# Designing a minibinder for a Pseudomonas monooxygenase

The target is an antibiotic biosynthesis monooxygenase from Pseudomonas, or possibly one domain of it. The site of interest spans strands, helices and nearby loops.

Target sequence: MTIEQHLSCRARPGHEVATGTLLRRLAQVTRRAPGCLGCHLQAPSEATGAWRLTGLWISPEALWAASERPSPWLDELLREHCMTLRASTATLSRDARPAA

Starting binder, 64 residues: MKDPRARFRKARAGGRIVMTVTLTLPAGLSEAEREAVRRVLRRNIDEFPSSVKSLVERARLRRR

This is the structural model for those sequences.
């Protein structure tokens, strides 16, 4: 069962660059995690005001295993740079592709 | 230092389940507080039903 996870991080004022650096590293590592089908990082826009990390996973078990591994980048985000953290997990019903 | 506040929201639309948690984080979280945040994030995943797989397994085990 394919799972989509969104992680939205609003940086503290003045911490935007540091937050971006850590999130880029987190995205890079996440892309290589077992069971990750893709991981995309979006910088804040005028509409969002928050960084958004979107991961696509082959199963909930794969996402869980990745969440159990130590992450010094996430740890530092939580310690110092992140003001608001929002996590959403959703099922994807993408079993059937449209025929060309 | 205040504990991180978590809000959980569960929504269902067209058989799709969305679990959302929102955390407001004070500056300078201790190691224990960061661990608590990580547990909340993992709980968001754990609440997600692997239920199709579990339902199939339960049905097979209940079959005599």
């Amino acid at each position: 069962m394919t799972i989509e996870q969104h992680l939205s991080c609003r940086a503290r004022p003045g911490h935007e660059v540091a937050t971006g650096t850590l999130l880029r590293r987190l995205a890079q590592v996440t892309r290589r995690a077992p069971g990750c089908l893709g991981c995309h990082l979006q910088a804040p826009s005028e509409a969002t005001g928050a960084w958004r990390l979107t991961g696509l996973w082959i199963s909930p078990e794969a996402l869980w295993a990745a969440s159990e591994r130590p992450s010094p980048w996430l740890d530092e985000l939580l310690r110092e740079h992140c003001m608001t953290l929002r996590a959403s997990t959703a099922t994807l019903s993408r079993d059937a592709r449209p025929a060309a | 230092m205040k504990d991180p506040r978590a809000r959980f929201r569960k929504a269902r639309a067209g058989g799709r389940i969305v679990m959302t948690v929102t955390l407001t984080l004070p500056a300078g979280l201790s190691e224990a507080e960061r661990e608590a945040v990580r547990r909340v994030l993992r709980r968001n995943i754990d609440e997600f039903p692997s239920s199709v797989k579990s339902l199939v397994e339960r049905a097979r085990l209940r079959r005599r």

Every structure and binding outcome here is computed, not measured. The starting binder has no reliably predicted placement on the target. Each trial changes the best design so far and is compared with it.

## Trial 1

Problem: Is the Val18→Arg + Pro49→Arg variant predicted to strengthen or weaken binding?

Solution: It is predicted to weaken it. The changes add positive charge to the binder's second strand and its helix. Neither version docks convincingly, so contacts cannot explain the decline. The starting design stays.

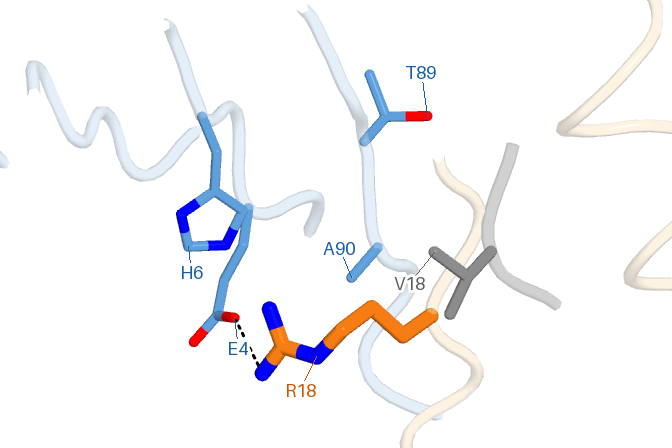
Val18→Arg near target Glu4, His6, Thr89 and Ala90, with the old side chain gray, the new one orange and target residues blue. Throughout, dashed lines are the polar contacts of just the one model drawn; the discussion ignores those that don't recur across predictions.

## Trial 2

Problem: Is Met19→Lys + Lys53→Arg expected to increase affinity?

Solution: Yes, an increase is expected, and both changes are kept. The binder now settles into a defined position, with Lys19 in its strand pairing backbone to backbone with target Thr89. Arg53, in the helix, makes no lasting contact. A backbone bond does not require lysine, so the cause is unclear, and neither change can be credited alone.

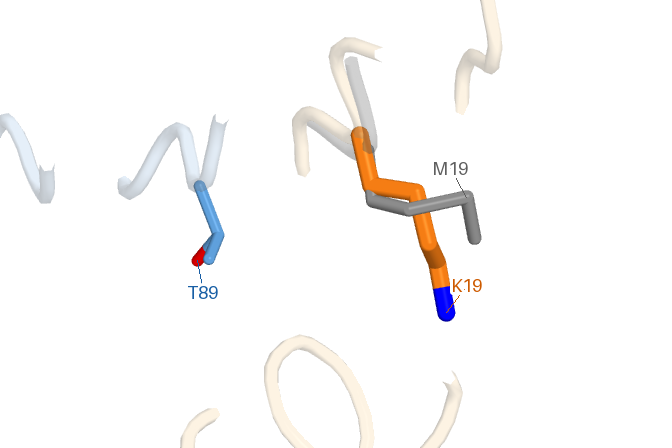
Met19→Lys beside target Thr89.

## Trial 3

Problem: Is it true that Leu23→Phe + Arg34→Glu would leave predicted binding unaffected?

Solution: No, predicted binding drops, and the pair is discarded. In the binder's strand, Phe23 preserves leucine's backbone bond and packing with target Leu85. In its helix, Arg34 lies against target Asp75, Leu78 and Arg79, forming a salt bridge with Asp75. Glu34 bridges to Arg79 instead, but brings negative charge close to Asp75. Repulsion and lost packing may be responsible, though Phe23 could contribute.

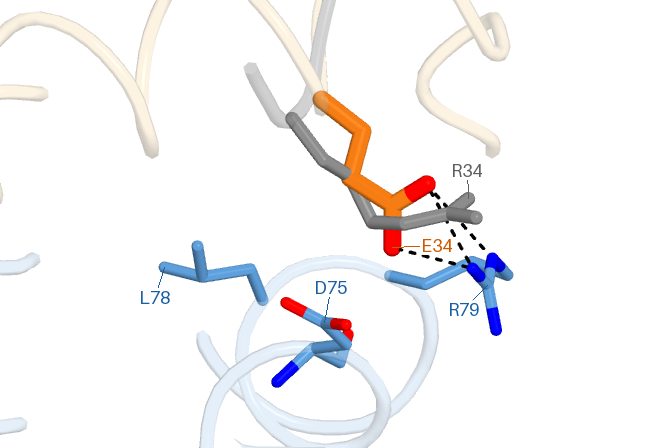
Arg34→Glu with target Asp75, Leu78 and Arg79.

## Trial 4

Problem: Would Val18→Arg alone help or hurt the modelled interaction?

Solution: Neither, really, so valine stays. Both side chains rest against target Ala90. Arginine adds a hydrogen bond to target Ser88, while the binder loses one between its Ser50 and target Glu61. Gains and losses may cancel.

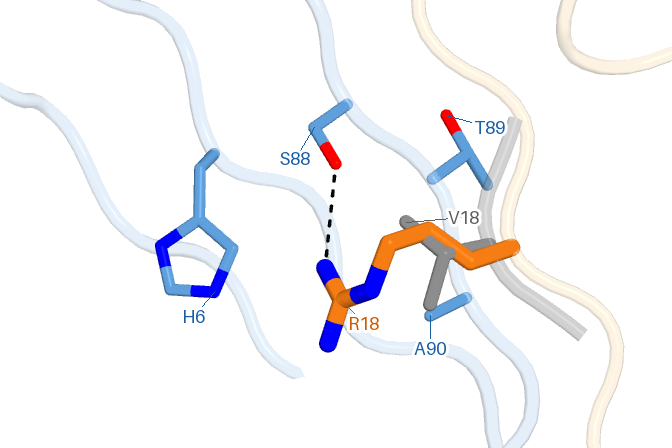
Val18→Arg with target His6, Ser88, Thr89 and Ala90.

## Trial 5

Problem: Is the Pro49→Phe variant predicted to strengthen or weaken binding?

Solution: It is predicted to strengthen it greatly, and the change is kept. Proline, in the binder's helix, only grazes target Met1. Phenylalanine lies against Pro60 and Glu61 in a target helix, while binder Phe48 and Ser50 give up contacts there. The broad nonpolar ring probably covers this surface better, and removing proline may also steady the binder's helix.

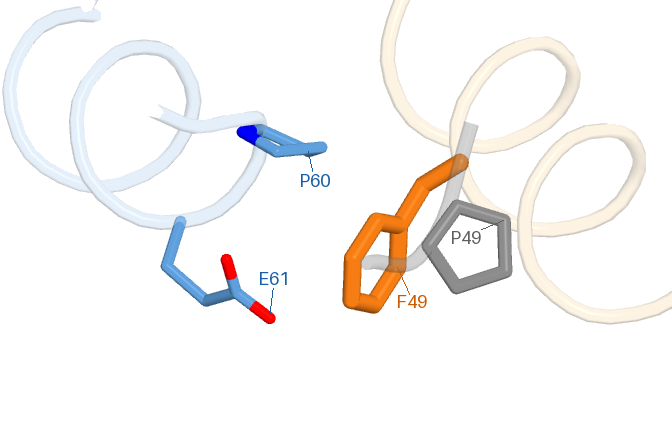
Pro49→Phe beside target Pro60 and Glu61.

## Trial 6

Problem: Is Gly15→Asp + Asp46→Ser expected to increase affinity?

Solution: No, essentially no change is expected, and neither is kept. Binder loop position 15 only brushes target Thr91 either way, and helix position 46 touches target Trp64 as aspartate or serine. Charge seems to matter little at these spots.

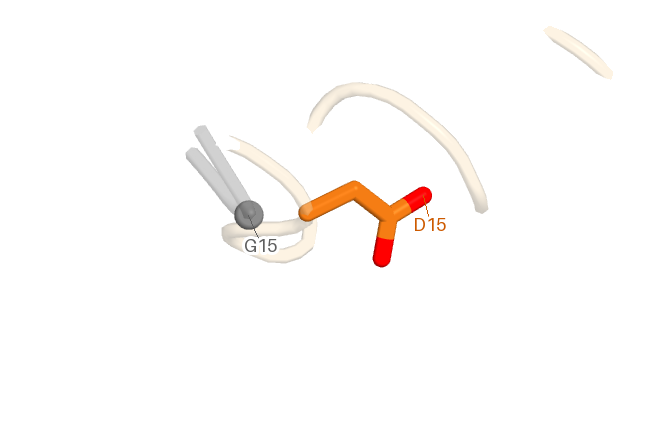
Gly15→Asp, with no target residue close enough to be drawn.

## Trial 7

Problem: Is it true that Leu41→Arg would leave predicted binding unaffected?

Solution: No, predicted binding falls sharply, so leucine stays. Leu41 reaches from the binder's helix to target Leu85, and with arginine the binder has no dependable placement. The likely cost is forcing a long, charged side chain into a close hydrophobic fit.

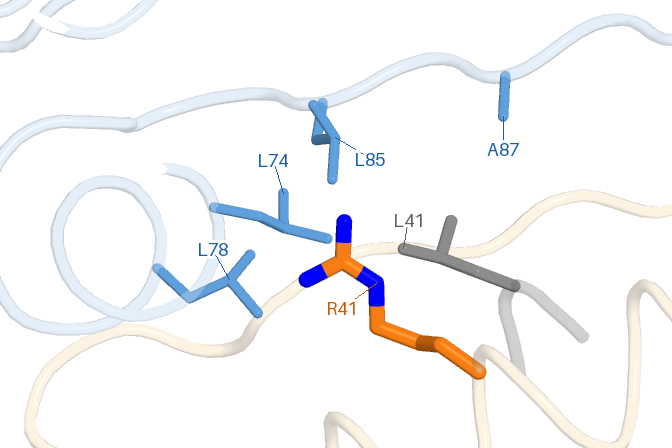
Leu41→Arg overlaid on the earlier design's pose, with target Leu74, Leu78, Leu85 and Ala87.

## Trial 8

Problem: Would Leu25→Asp + Phe49→His help or hurt the modelled interaction?

Solution: It hurts badly in the prediction, and both are dropped. Leu25, in the binder's strand, packs against target Cys82 and makes backbone hydrogen bonds to target Arg12 and Met83. Phe49 covers target Pro60 and Glu61. The variant no longer docks reliably. Both changes make a nonpolar contact residue more polar, so either could be responsible.

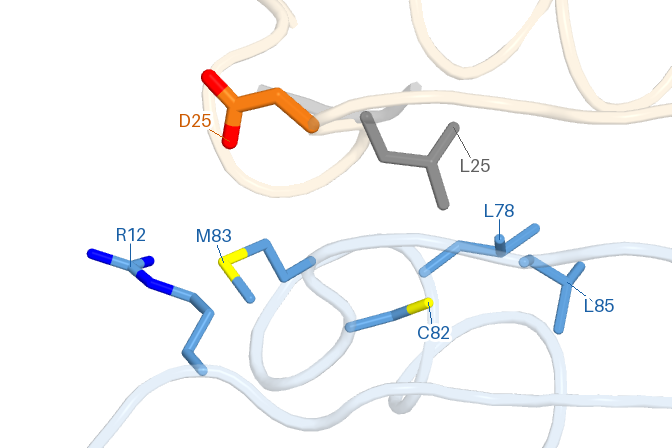
Leu25→Asp with target Arg12, Leu78, Cys82, Met83 and Leu85.

## Trial 9

Problem: Is the Leu23→Gly + Leu41→Phe variant predicted to strengthen or weaken binding?

Solution: It is predicted to weaken it severely, so both leucines stay. They meet target Leu85 from the binder's strand and helix, and without them no clear placement emerges. Glycine removes a side chain and tends to loosen strands, while phenylalanine may be too bulky. The two effects cannot be separated here.

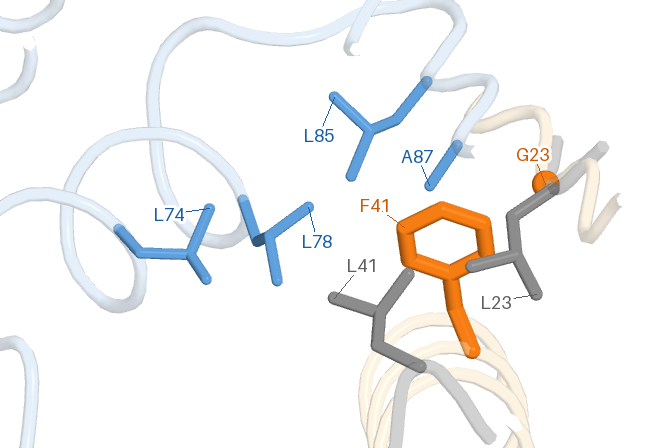
Leu23→Gly + Leu41→Phe with target Leu74, Leu78, Leu85 and Ala87.

## Trial 10

Problem: Is Pro26→Gln + Leu29→Tyr expected to increase affinity?

Solution: No, a large decrease is expected, and the pair is rejected. Both sit in the loop between the binder's strand and helix. Gln26 retains proline's backbone bond to target Arg12. Tyr29, however, loses leucine's backbone bond to target Arg79, as does neighboring Gly28. A bulkier side chain, the loss of proline's rigidity, or both may reshape the loop.

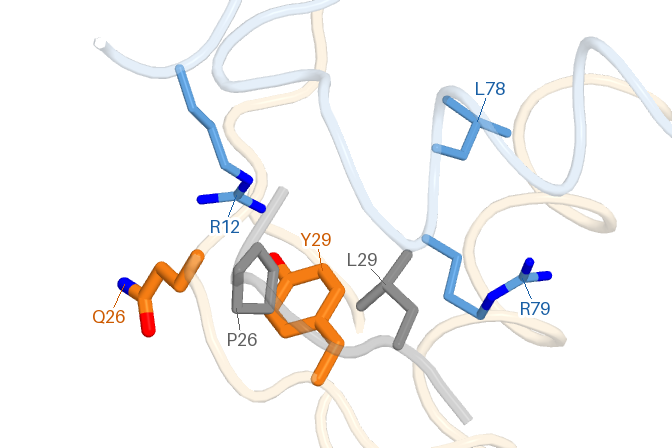
Pro26→Gln + Leu29→Tyr with target Arg12, Leu78 and Arg79.

## Trial 11

Problem: Is it true that Val18→Arg + Val37→Ala would leave predicted binding unaffected?

Solution: No, predicted binding rises, and both are kept. Binder position 18 still touches target Ala90, and helix position 37 still touches target Leu78. Binder Arg38 gains packing against target Leu74 and Leu78, and binder Leu29 against target Arg79, though a few other contacts disappear. The smaller alanine may let the helix settle closer. Arg18 alone was neutral in an earlier design, but Ala37 is untested alone, so credit stays with the pair.

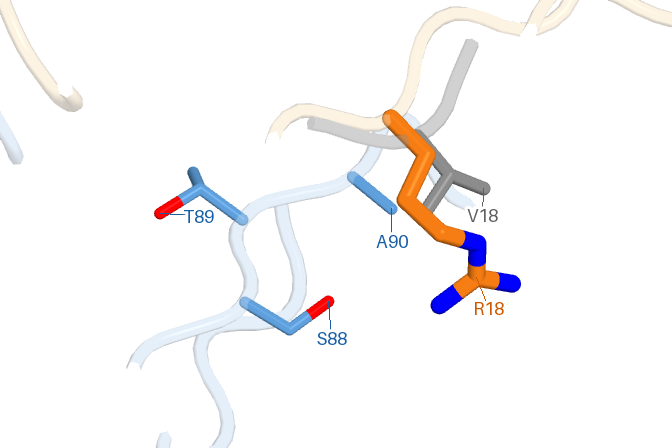
Val18→Arg with target Ser88, Thr89 and Ala90.

## Trial 12

Problem: Would Lys2→Arg + Phe49→Arg help or hurt the modelled interaction?

Solution: It is predicted to hurt a great deal, and neither is kept. The binder loses its defined position. Its Lys2, in a loop, has no lasting target contact, whereas Phe49 now covers target Pro60, Glu61 and Trp64. Losing that ring is the likelier cause.

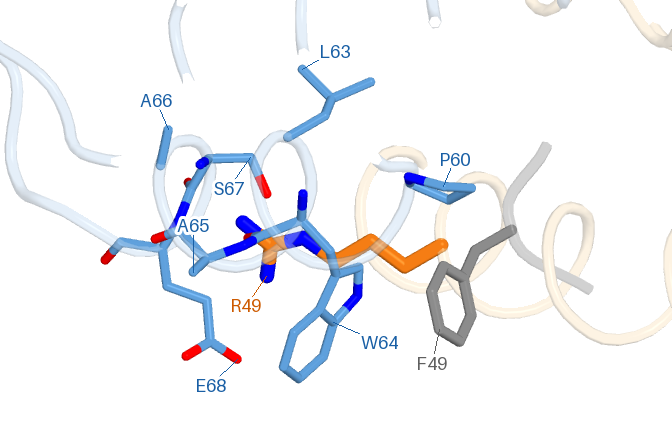
Phe49→Arg overlaid on the earlier design's pose, with target residues including Pro60, Trp64 and Glu68.

## Trial 13

Problem: Is the Ile17→Val variant predicted to strengthen or weaken binding?

Solution: Neither; predicted binding stays about the same, and isoleucine remains. Both residues hydrogen-bond to target Thr91 through their backbone. Both are also branched in a way that suits a strand, which probably makes them interchangeable here.

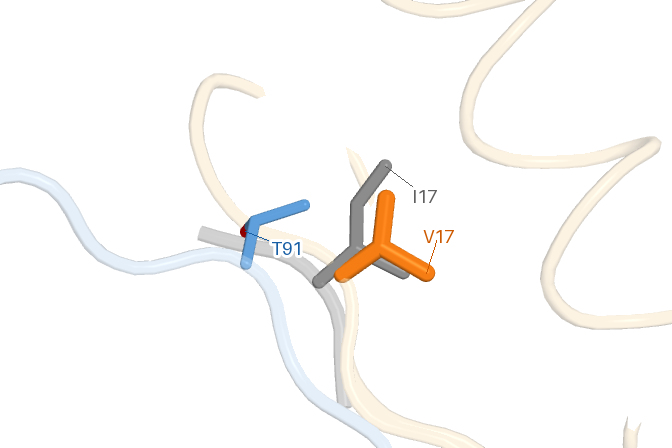
Ile17→Val beside target Thr91.

## Trial 14

Problem: Is Ile17→Val + Phe49→Arg expected to increase affinity?

Solution: No, a steep decrease is expected, and the variant is set aside. With no reliable placement, neither the strand's bonds to target Thr91 nor the helix's packing at target Trp64 can be traced. Since Val17 alone is tolerated, suspicion falls on Arg49.

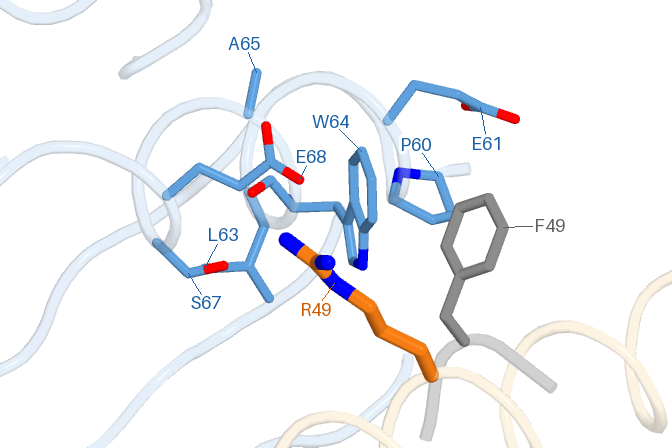
Phe49→Arg overlaid on the earlier design's pose, with target residues including Pro60, Glu61 and Trp64.

## Trial 15

Problem: Is it true that Asp3→Ser + Phe49→Arg would leave predicted binding unaffected?

Solution: No, predicted binding drops a long way, and both are discarded. Binder loop position 3 makes no persistent contact in either form. Arg49 still touches target Trp64 and hydrogen-bonds to the backbone of target Ser67, but leaves Pro60 and Glu61. The binder shifts, and its Gly28 and Leu29 lose their backbone bonds to target Arg79. The new polar contact apparently cannot make up for these losses.

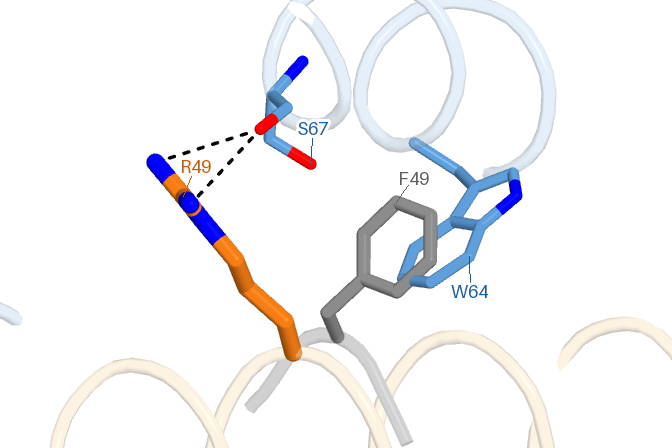
Phe49→Arg with target Trp64 and Ser67, the old binder overlaid on the new pose.

## Trial 16

Problem: Would Phe49→Arg alone help or hurt the modelled interaction?

Solution: It hurts heavily in the prediction, so phenylalanine stays. This change is enough by itself to leave the binder without a convincing placement. Although target Glu61 offers an opposite charge, the patch it forms with Pro60 and Trp64 seems to favor a flat nonpolar ring.

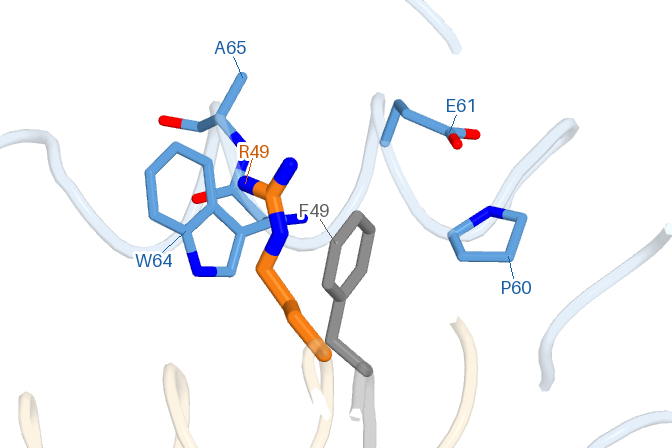
Phe49→Arg overlaid on the earlier design's pose, with target Pro60, Glu61, Trp64 and Ala65.

## What this target wants

The best design comes from trial 11 and carries Val18→Arg + Met19→Lys + Val37→Ala + Pro49→Phe + Lys53→Arg. Its interface is modelled with confidence, and its predicted binding far exceeds that of the start.

Final binder: MKDPRARFRKARAGGRIRKTVTLTLPAGLSEAEREAARRVLRRNIDEFFSSVRSLVERARLRRR

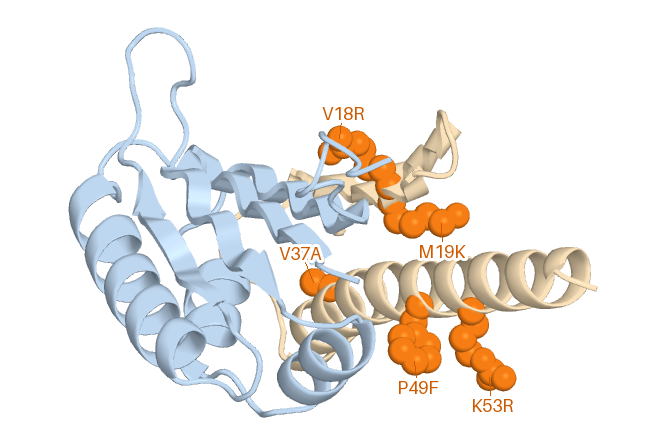
The final complex, with the target pale blue, the binder pale orange and side chains that differ from the start as orange spheres.

The predictions favor a binder strand that pairs along the target's strand. Binder Ile17, Lys19, Val21, Leu23 and Leu25 make backbone bonds to target Thr91, Thr89, Ala87, Leu85 and Met83, respectively. The following loop holds target Arg12 and Arg79, also through its backbone. Binder position 17 accepts isoleucine or valine, and position 18 valine or arginine.

On the binder's helix, the clearest predicted preferences are phenylalanine at 49, against target Pro60, Glu61 and Trp64, and leucine at 41, against target Leu85. Evidence from paired changes also supports leucines at 23, 25 and 29, proline at 26, a small residue at 37, and arginine at 34, which joins binder Arg38 in pairing with target Asp75.

Above all, the predictions argue against arginine at binder position 41 or 49. More tentatively, they disfavor polar replacements for the packing residues, glycine in the paired strand, a reshaped loop, and negative charge facing target Asp75.